The starting design was a 117-residue nanobody directed against a secreted protein, and it had no well-defined position on that target. Every structure and binding effect described here was predicted by computation rather than measured.

Target sequence: MKTHLAAAVGSAALTAGALLGAPAAGAQTAAYPTTPFDVTYGASYVRGTLTWYNRSVGVDATLRAVGCRRAWFGAYGASGNQLGAVSTSPKCDTTYKFKVPIPADAPGGAAYVIVCLDDGNANPLKCGRYNRP

Starting nanobody: QVQLVESGGGLVQAGDSLRLSCAASGRTVDIYIMGWFRQAPGKERERVASIFWPMGKIDYADSVKGRFTISRDNAKRTLYLQMNTLKPEDTAVYYCAAMEGTEPLYWGQGTQVTVSS

Predicted structure:
């Protein structure tokens, strides 16, 4: 689905009412909560932001691959049941920016996400857990 | 910080089955890989099976592949080892481990499995 147009004007600045051009710098309220994440293994990392939607988790991230690496993301319900997963393809000796949704189609959405930095054969090197705020 | 408690060991006849359980408690939120190891008298402790539970990726030692099945109940934080077609050479103390990568960080106290001919 198209994003809300209100994210106007390549400028990063938004204000309360920024979607409507309010003049005072006001409080901004994010539509959905976000969580920063950073999973680092040596000189390789995957870093970015999770956005907690109702039935998915948005990933906006950068993978830095020293050697061959991939980023893997799993979304889970509160009982530990996997709701969905997504990964990059393996990347080697490069920096790769990406945006992907993690499927989480269950009432209440994901309770947490596990982010893993894998080697080129999908073996996890380092992982982190991130709870919905 | 993490406590692991094995159960289900015992004395059985060759060809029988046993199911081992490992209950995990404490700060388990950062434990992504769990495994079973065994140590026979006079031998080094060896990996039997491991599971990366978030993705369900499983590895078995060649000596048990096709006979043993590892699984985990994520809600109960319990690891299982179903051991079928047991042989005398499976006799060992079996240990549950919580791991980072291939490195065990926490061990249970072990449960004895004895398979008589």
């Amino acid at each position: 689905m198209k994003t809300h147009l209100a994210a106007a004007v390549g400028s990063a600045a938004l204000t309360a009412g920024a979607l409507l051009g309010a003049p005072a710098a006001g409080a901004q309220t994010a539509a959905y909560p976000t969580t920063p994440f950073d999973v680092t293994y040596g000189a390789s990392y995957v870093r970015g932001t999770l956005t907690w939607y109702n039935r998915s988790v948005g990933v906006d991230a950068t993978l830095r691959a020293v050697g061959c690496r991939r980023a893997w993301f799993g979304a889970y319900g509160a009982s530990g049941n996997q709701l969905g997963a997504v990964s990059t393809s393996p990347k080697c000796d490069t920096t790769y920016k990406f945006k992907v949704p993690i499927p989480a189609d269950a009432p209440g959405g994901a309770a947490y996400v596990i982010v893993c930095l894998d080697d080129g054969n999908a073996n996890p090197l380092k992982c982190g857990r991130y709870n919905r705020p | 910080q993490v406590q692991l408690v094995e159960s289900g060991g015992g004395l059985v006849q060759a060809g029988d089955s046993l199911r081992l359980s490992c209950a995990a408690s404490g700060r388990t939120v950062d434990i992504y890989i769990m495994g079973w190891f065994r140590q026979a008298p006079g031998k080094e402790r060896e990996r039997v099976a491991s599971i990366f539970w978030p993705m369900g990726k499983i590895d078995y030692a060649d000596s048990v592949k096709g006979r043993f099945t590892i699984s985990r109940d994520n809600a109960k934080r319990t690891l299982y080892l179903q051991m079928n077609t047991l042989k005398p050479e499976d006799t060992a103390v079996y240990y549950c481990a919580a791991m980072e990568g291939t490195e065990p960080l926490y061990w249970g106290q072990g449960t004895q499995v004895t398979v008589s001919s």

Residues are numbered sequentially along each chain, not by an antibody convention. Each design was made from, and compared with, the best one so far, called the reference.

## Design 1: F52I

The CDR2 mutation F52I was predicted to impair binding. It exchanged an aromatic ring for a smaller, branched side chain, but neither version could be placed reliably on the target, so contacts could not explain the loss. Phe52 was kept.

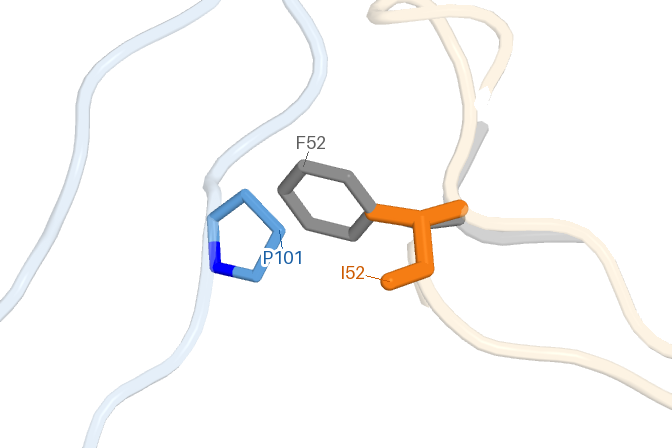
F52I near target Pro101, with the old binder laid onto the new pose, the old side chain in gray, the new one in orange and the target in blue. Here and below, any dashes link polar atoms that lie close in one sampled model; the text counts only contacts that most of the models share.

## Design 2: M55V

M55V, also in CDR2, was computed to be unfavorable. Valine is shorter and less flexible than methionine, although with the binding mode still unresolved, no particular contact could be blamed. The starting design remained the reference.

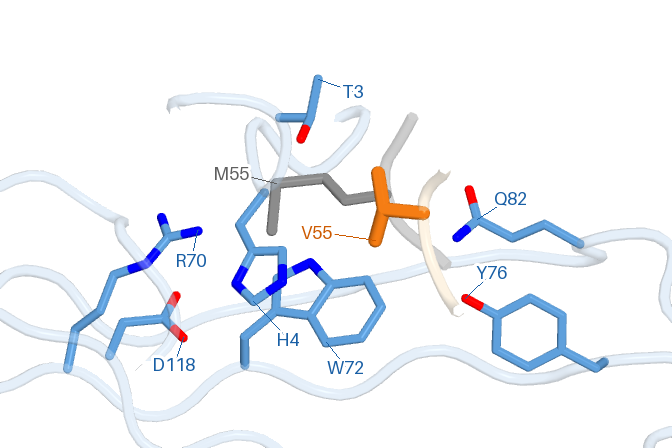
M55V with nearby target residues, including Arg70, Trp72, Tyr76 and Asp118.

## Design 3: G56Q

G56Q was predicted to improve binding. The nanobody now took up a defined position, yet its new Gln56 made no consistent contact with the target. The effect may have been indirect, since replacing glycine limits the conformations available to a loop such as CDR2. This design became the reference.

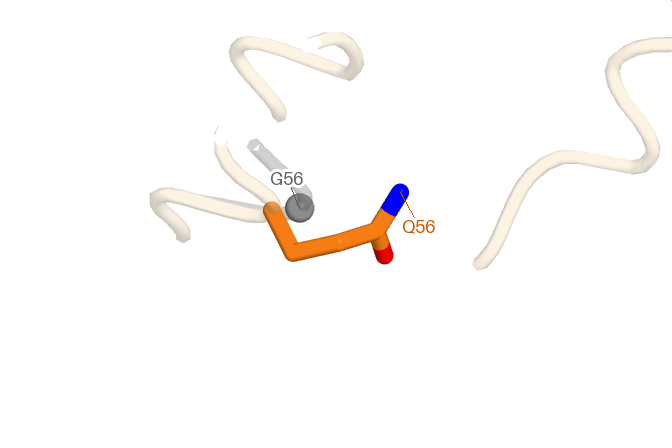
G56Q, with no target residue close enough to be drawn.

## Design 4: I31L

With I31L in CDR1, the modelled interface improved. Ile31 had lacked a stable partner, whereas Leu31 lay against target Ile114, Cys127, Gly128 and Arg129. Leucine branches farther from the backbone than its isomer, which probably suited this surface of β-strands.

Other contacts rearranged too. Binder Ile33 and Met55 reached target Pro124, and binder Trp53 met target Tyr76. Meanwhile, binder Tyr32 left target Ile114 and Cys127, and binder Pro54 left target Trp72. Leu31 was carried forward.

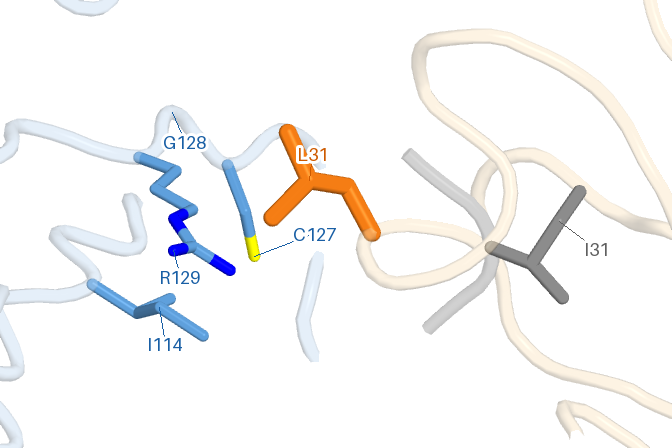
I31L beside target Ile114, Cys127, Gly128 and Arg129.

## Design 5: L105F

The CDR3 mutation L105F was predicted to diminish binding sharply. Leu105 had no persistent target contact, yet with phenylalanine the nanobody's placement became uncertain. Direct contacts did not explain this, though the larger ring may have disturbed the shape of CDR3. Leu105 was retained.

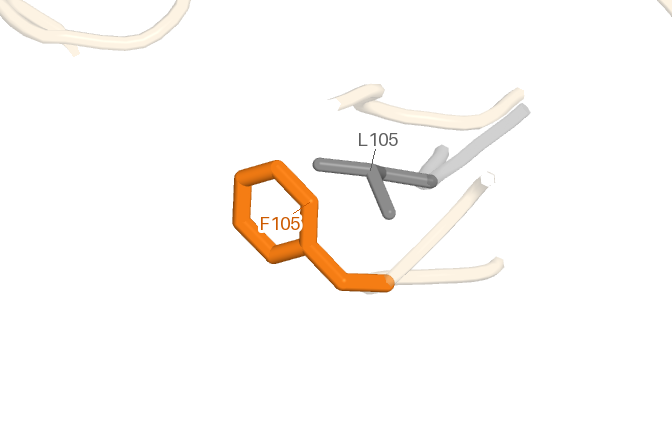
L105F, with no target residue within drawing distance.

## Design 6: Y32F

Y32F in CDR1 was computed to be strongly unfavorable. Tyr32 no longer engaged the target consistently in the reference, but removing just its hydroxyl left the complex poorly defined. That group may have supported the nanobody's own loop structure. The mutation was discarded.

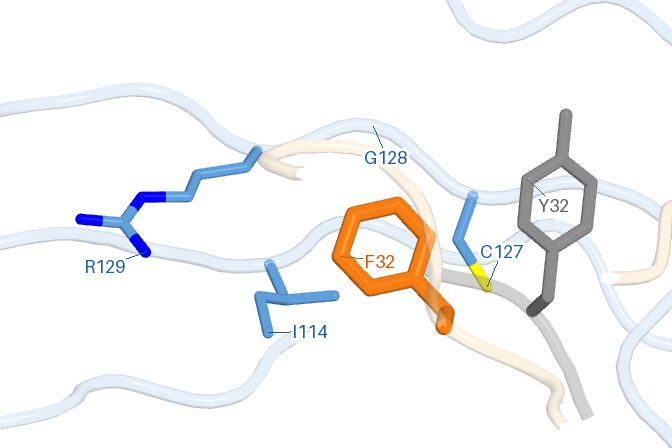
Y32F near target Ile114, Cys127, Gly128 and Arg129.

## Design 7: F52Y and P54L

The design combining F52Y and P54L was predicted to bind far worse. In the reference, binder Phe52 rested on target Cys116, Pro124 and Cys127. Binder Pro54 touched target Ile114, and its backbone hydrogen-bonded to target Tyr76 and Gln82.

The variant had no dependable binding mode and was dropped. A hydroxyl may have been costly on the nonpolar patch, or losing proline may have loosened the hydrogen-bonded backbone, but the two effects could not be separated.

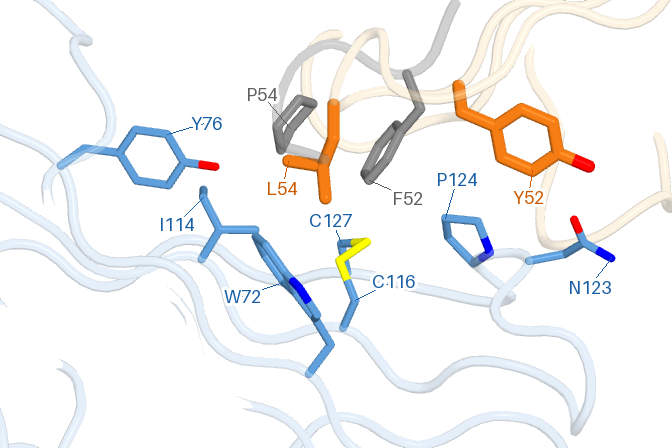
F52Y and P54L among target residues including Trp72, Tyr76, Ile114, Cys116 and Pro124.

## Design 8: D30E and M99R

Together, D30E in CDR1 and M99R in CDR3 were predicted to boost binding. Asp30 had made no lasting contact, while Glu30, longer by one methylene, formed a salt bridge with target Arg129. Neither Met99 nor Arg99 held a target contact. Elsewhere, binder Trp53 lost touch with target Ile114, as did binder Met55 with target Pro124.

The salt bridge was a plausible source of the gain, but neither mutation was tested alone. Both entered the reference.

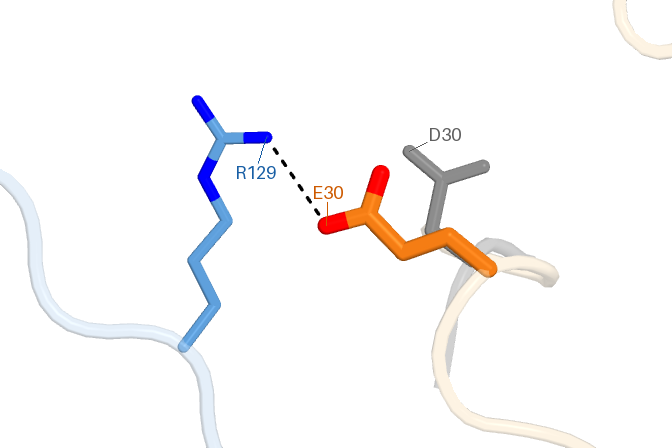
D30E beside target Arg129.

## Design 9: T102D

T102D in CDR3 was computed to be favorable. Where Thr102 had found no regular partner, Asp102 hydrogen-bonded to target Tyr41 and lay against both that residue and target Leu125. A carboxylate is a good acceptor for a tyrosine hydroxyl, which probably helped anchor the loop. This design became the reference.

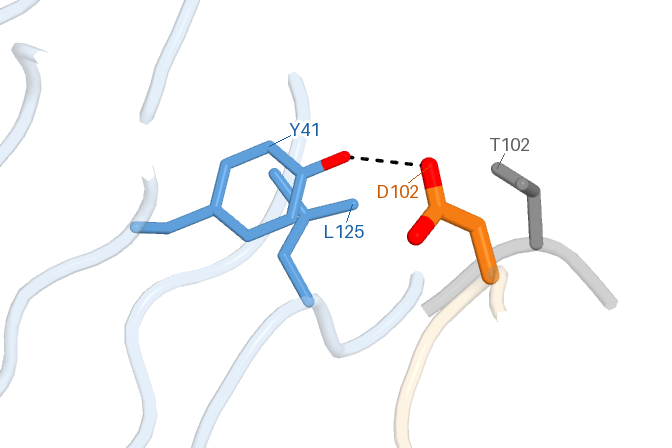
T102D with target Tyr41 and Leu125.

## Design 10: I33F and W53I

With I33F and W53I, the modelled interface deteriorated severely. Binder Ile33 had contacted target Pro124, and binder Trp53 had covered target Tyr76 and Gly80, but the variant could not be positioned with confidence. Crowding at position 33, loss of the broad indole surface at 53, or both could have been responsible. Neither mutation was kept.

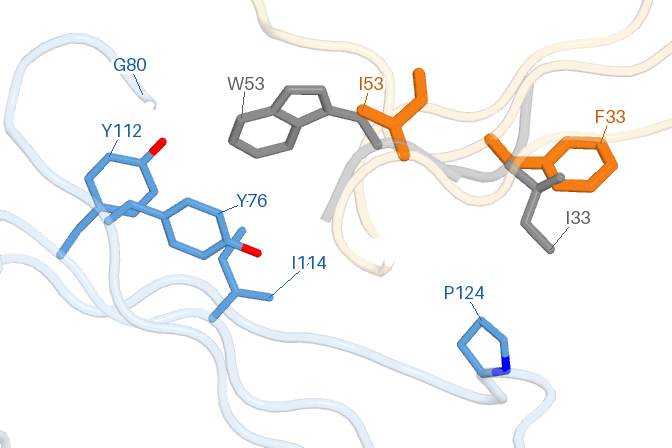
I33F and W53I with target Tyr76, Gly80, Tyr112, Ile114 and Pro124.

## Design 11: E30D and I33M

Pairing the reversion E30D with I33M was predicted to impair binding greatly. Asp30 still touched target Arg129 but formed no salt bridge, and Met33 lost isoleucine's contact with target Pro124. The nanobody shifted: its Leu31 left target Ile114, Cys127 and Gly128, while its Tyr32 moved onto Cys127.

This agreed with a need for glutamate's reach at position 30, although Met33 could equally have caused the loss. The reference was unchanged.

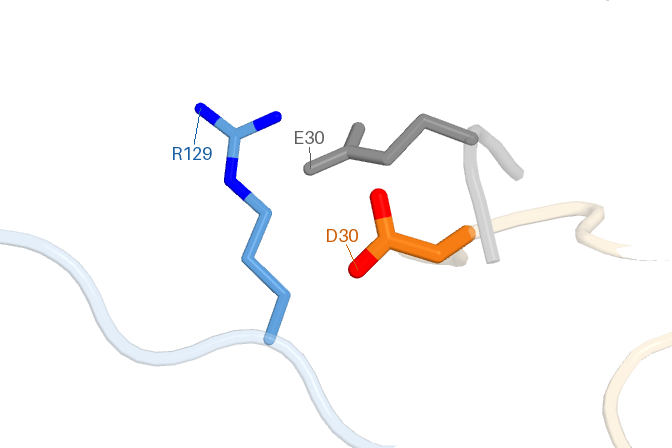
E30D beside target Arg129, with the old binder laid onto the new pose.

## Design 12: F52V and G101M

F52V with G101M was computed to be highly unfavorable. Binder Phe52 had sat against target Cys116 and Pro124, while binder Gly101 had only grazed target Pro124 and Leu125. The variant lacked a clear orientation and was set aside. Valine may have left a gap, or methionine may have crowded a close approach.

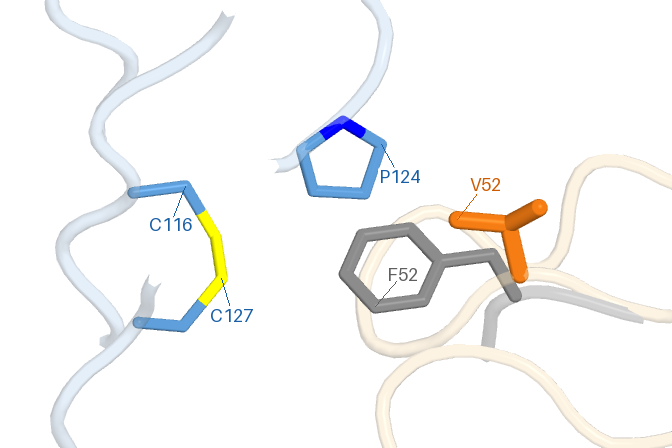
F52V near target Cys116, Pro124 and Cys127, with the variant laid onto the earlier design's pose.

## Design 13: F52M

On its own, F52M was predicted to diminish binding steeply. Without the ring that had met target Cys116 and Pro124, no reliable complex emerged. Methionine is also hydrophobic and of similar size, so the site appeared to favor phenylalanine's flat, rigid shape, consistent with the earlier result for isoleucine. Phe52 stayed.

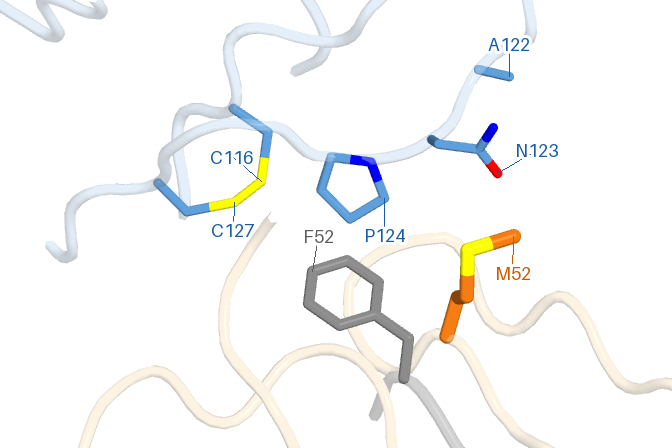
F52M among target Cys116, Ala122, Asn123, Pro124 and Cys127.

## Design 14: M55V

When M55V was made in the current reference, the design was predicted to bind much worse. Met55 had lain against target Trp72 and Cys116, whereas the valine variant had no settled position. Methionine's long, polarizable side chain suits aromatic neighbors, and valine probably lacked the reach. Met55 was retained, as it had been in the starting background.

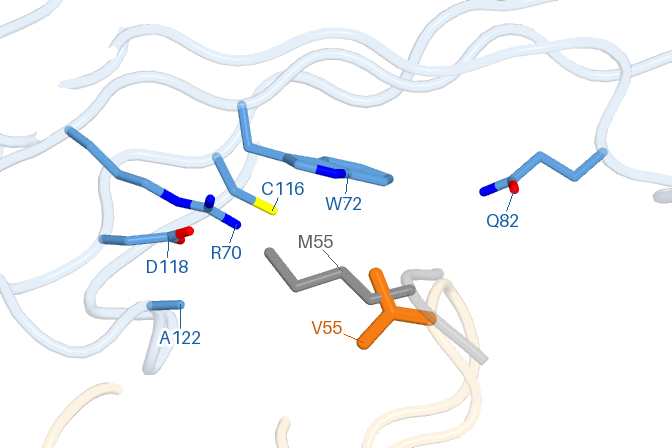
M55V with target residues including Arg70, Trp72, Cys116 and Asp118.

## Design 15: G101F and D102T

The modelled interface deteriorated markedly with G101F and D102T. Phe101 spread over target Pro124, Leu125, Lys126 and Cys127, a stretch that glycine had only brushed. However, Thr102 gave up aspartate's contacts with target Tyr41 and Leu125. Binder Glu100 also lost its salt bridge to target Lys126, and binder Trp53 left target Gly80.

The added nonpolar contact apparently did not repay these losses, though each mutation's share was unclear. Both were discarded.

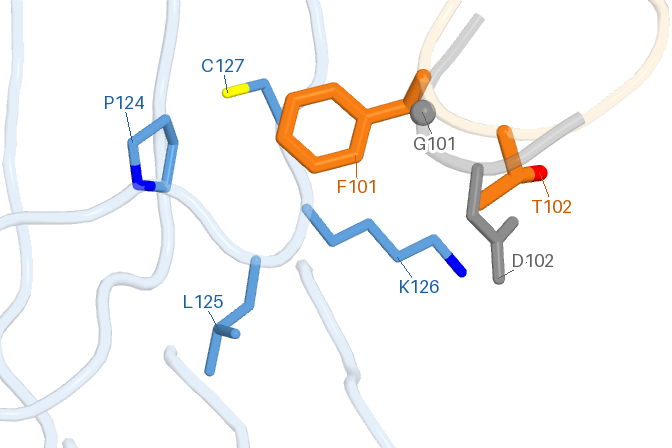
G101F and D102T with target Pro124, Leu125, Lys126 and Cys127, the old binder laid onto the new pose.

## Design 16: K57Y

The CDR2 mutation K57Y was computed to be very unfavorable. Lys57 had hydrogen-bonded to the backbone of target Ala122, and Tyr57 made no stable contact in its place. The salt bridges from binder Glu30 and Glu100 to target Arg129 and Lys126 also disappeared, as did the contact of binder Asp102 with target Leu125. These scattered losses suggested that lysine helped align the whole nanobody. Lys57 was kept.

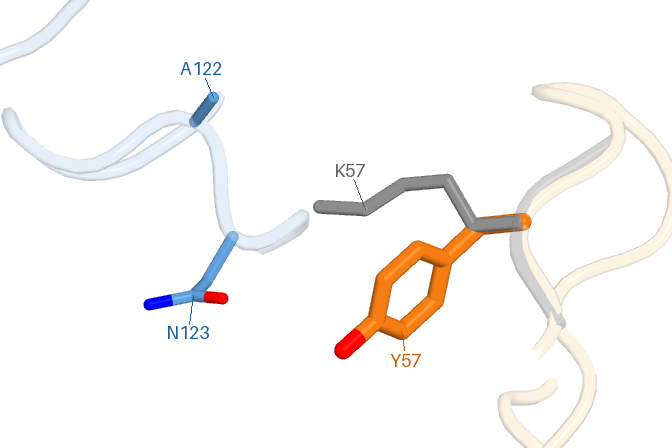
K57Y near target Ala122 and Asn123.

## Design 17: D102I

D102I was predicted to impair binding. Isoleucine only skimmed target Tyr41, without aspartate's hydrogen bond or its contact with target Leu125, and the bridge from binder Glu100 to target Lys126 was again lost. Since threonine had also fared worse than aspartate, this position seemed to favor a carboxylate over either a hydroxyl or nonpolar bulk. Asp102 remained.

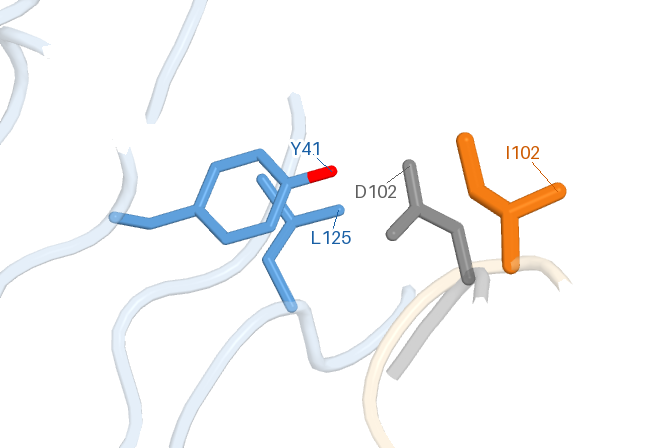
D102I with target Tyr41 and Leu125.

## The best design

Design 9 was the best overall and was predicted to bind far better than the start. It carried D30E, I31L, G56Q, M99R and T102D.

Final nanobody: QVQLVESGGGLVQAGDSLRLSCAASGRTVELYIMGWFRQAPGKERERVASIFWPMQKIDYADSVKGRFTISRDNAKRTLYLQMNTLKPEDTAVYYCAAREGDEPLYWGQGTQVTVSS

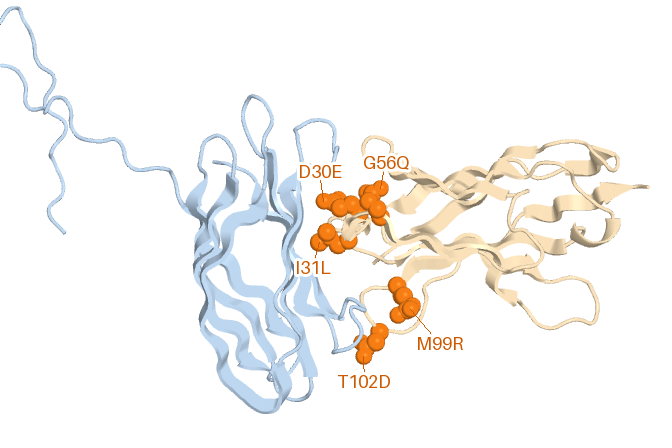
The whole final complex, with the target in pale blue, the binder in pale orange and side chains that differ from the start as orange spheres.

## What the target favored

The predictions favored a nonpolar center built from CDR1 and CDR2. It placed Leu31 on target Ile114, Cys127 and Gly128, the ring of Phe52 on target Cys116 and Pro124, and the long Met55 on target Trp72 and Cys116. Binder Ile33, Trp53 and Pro54 completed this surface, although they were mutated only in pairs with other changes.

Around that center, the preferred models had polar anchors: Glu30 and Glu100 for target Arg129 and Lys126, Lys57 for the backbone of target Ala122, and Asp102 for target Tyr41. Glutamine was favored over glycine at binder position 56, despite having no steady partner.

The predictions argued against aliphatic or flexible replacements for Phe52, shortening Met55, and trading polar anchors for hydrophobic bulk. Larger residues at position 101 appeared only in unfavorable pairs. Even conservative mutations of binder Tyr32 and Leu105 were computed to be very costly, so a lack of target contact did not make a position safe to change.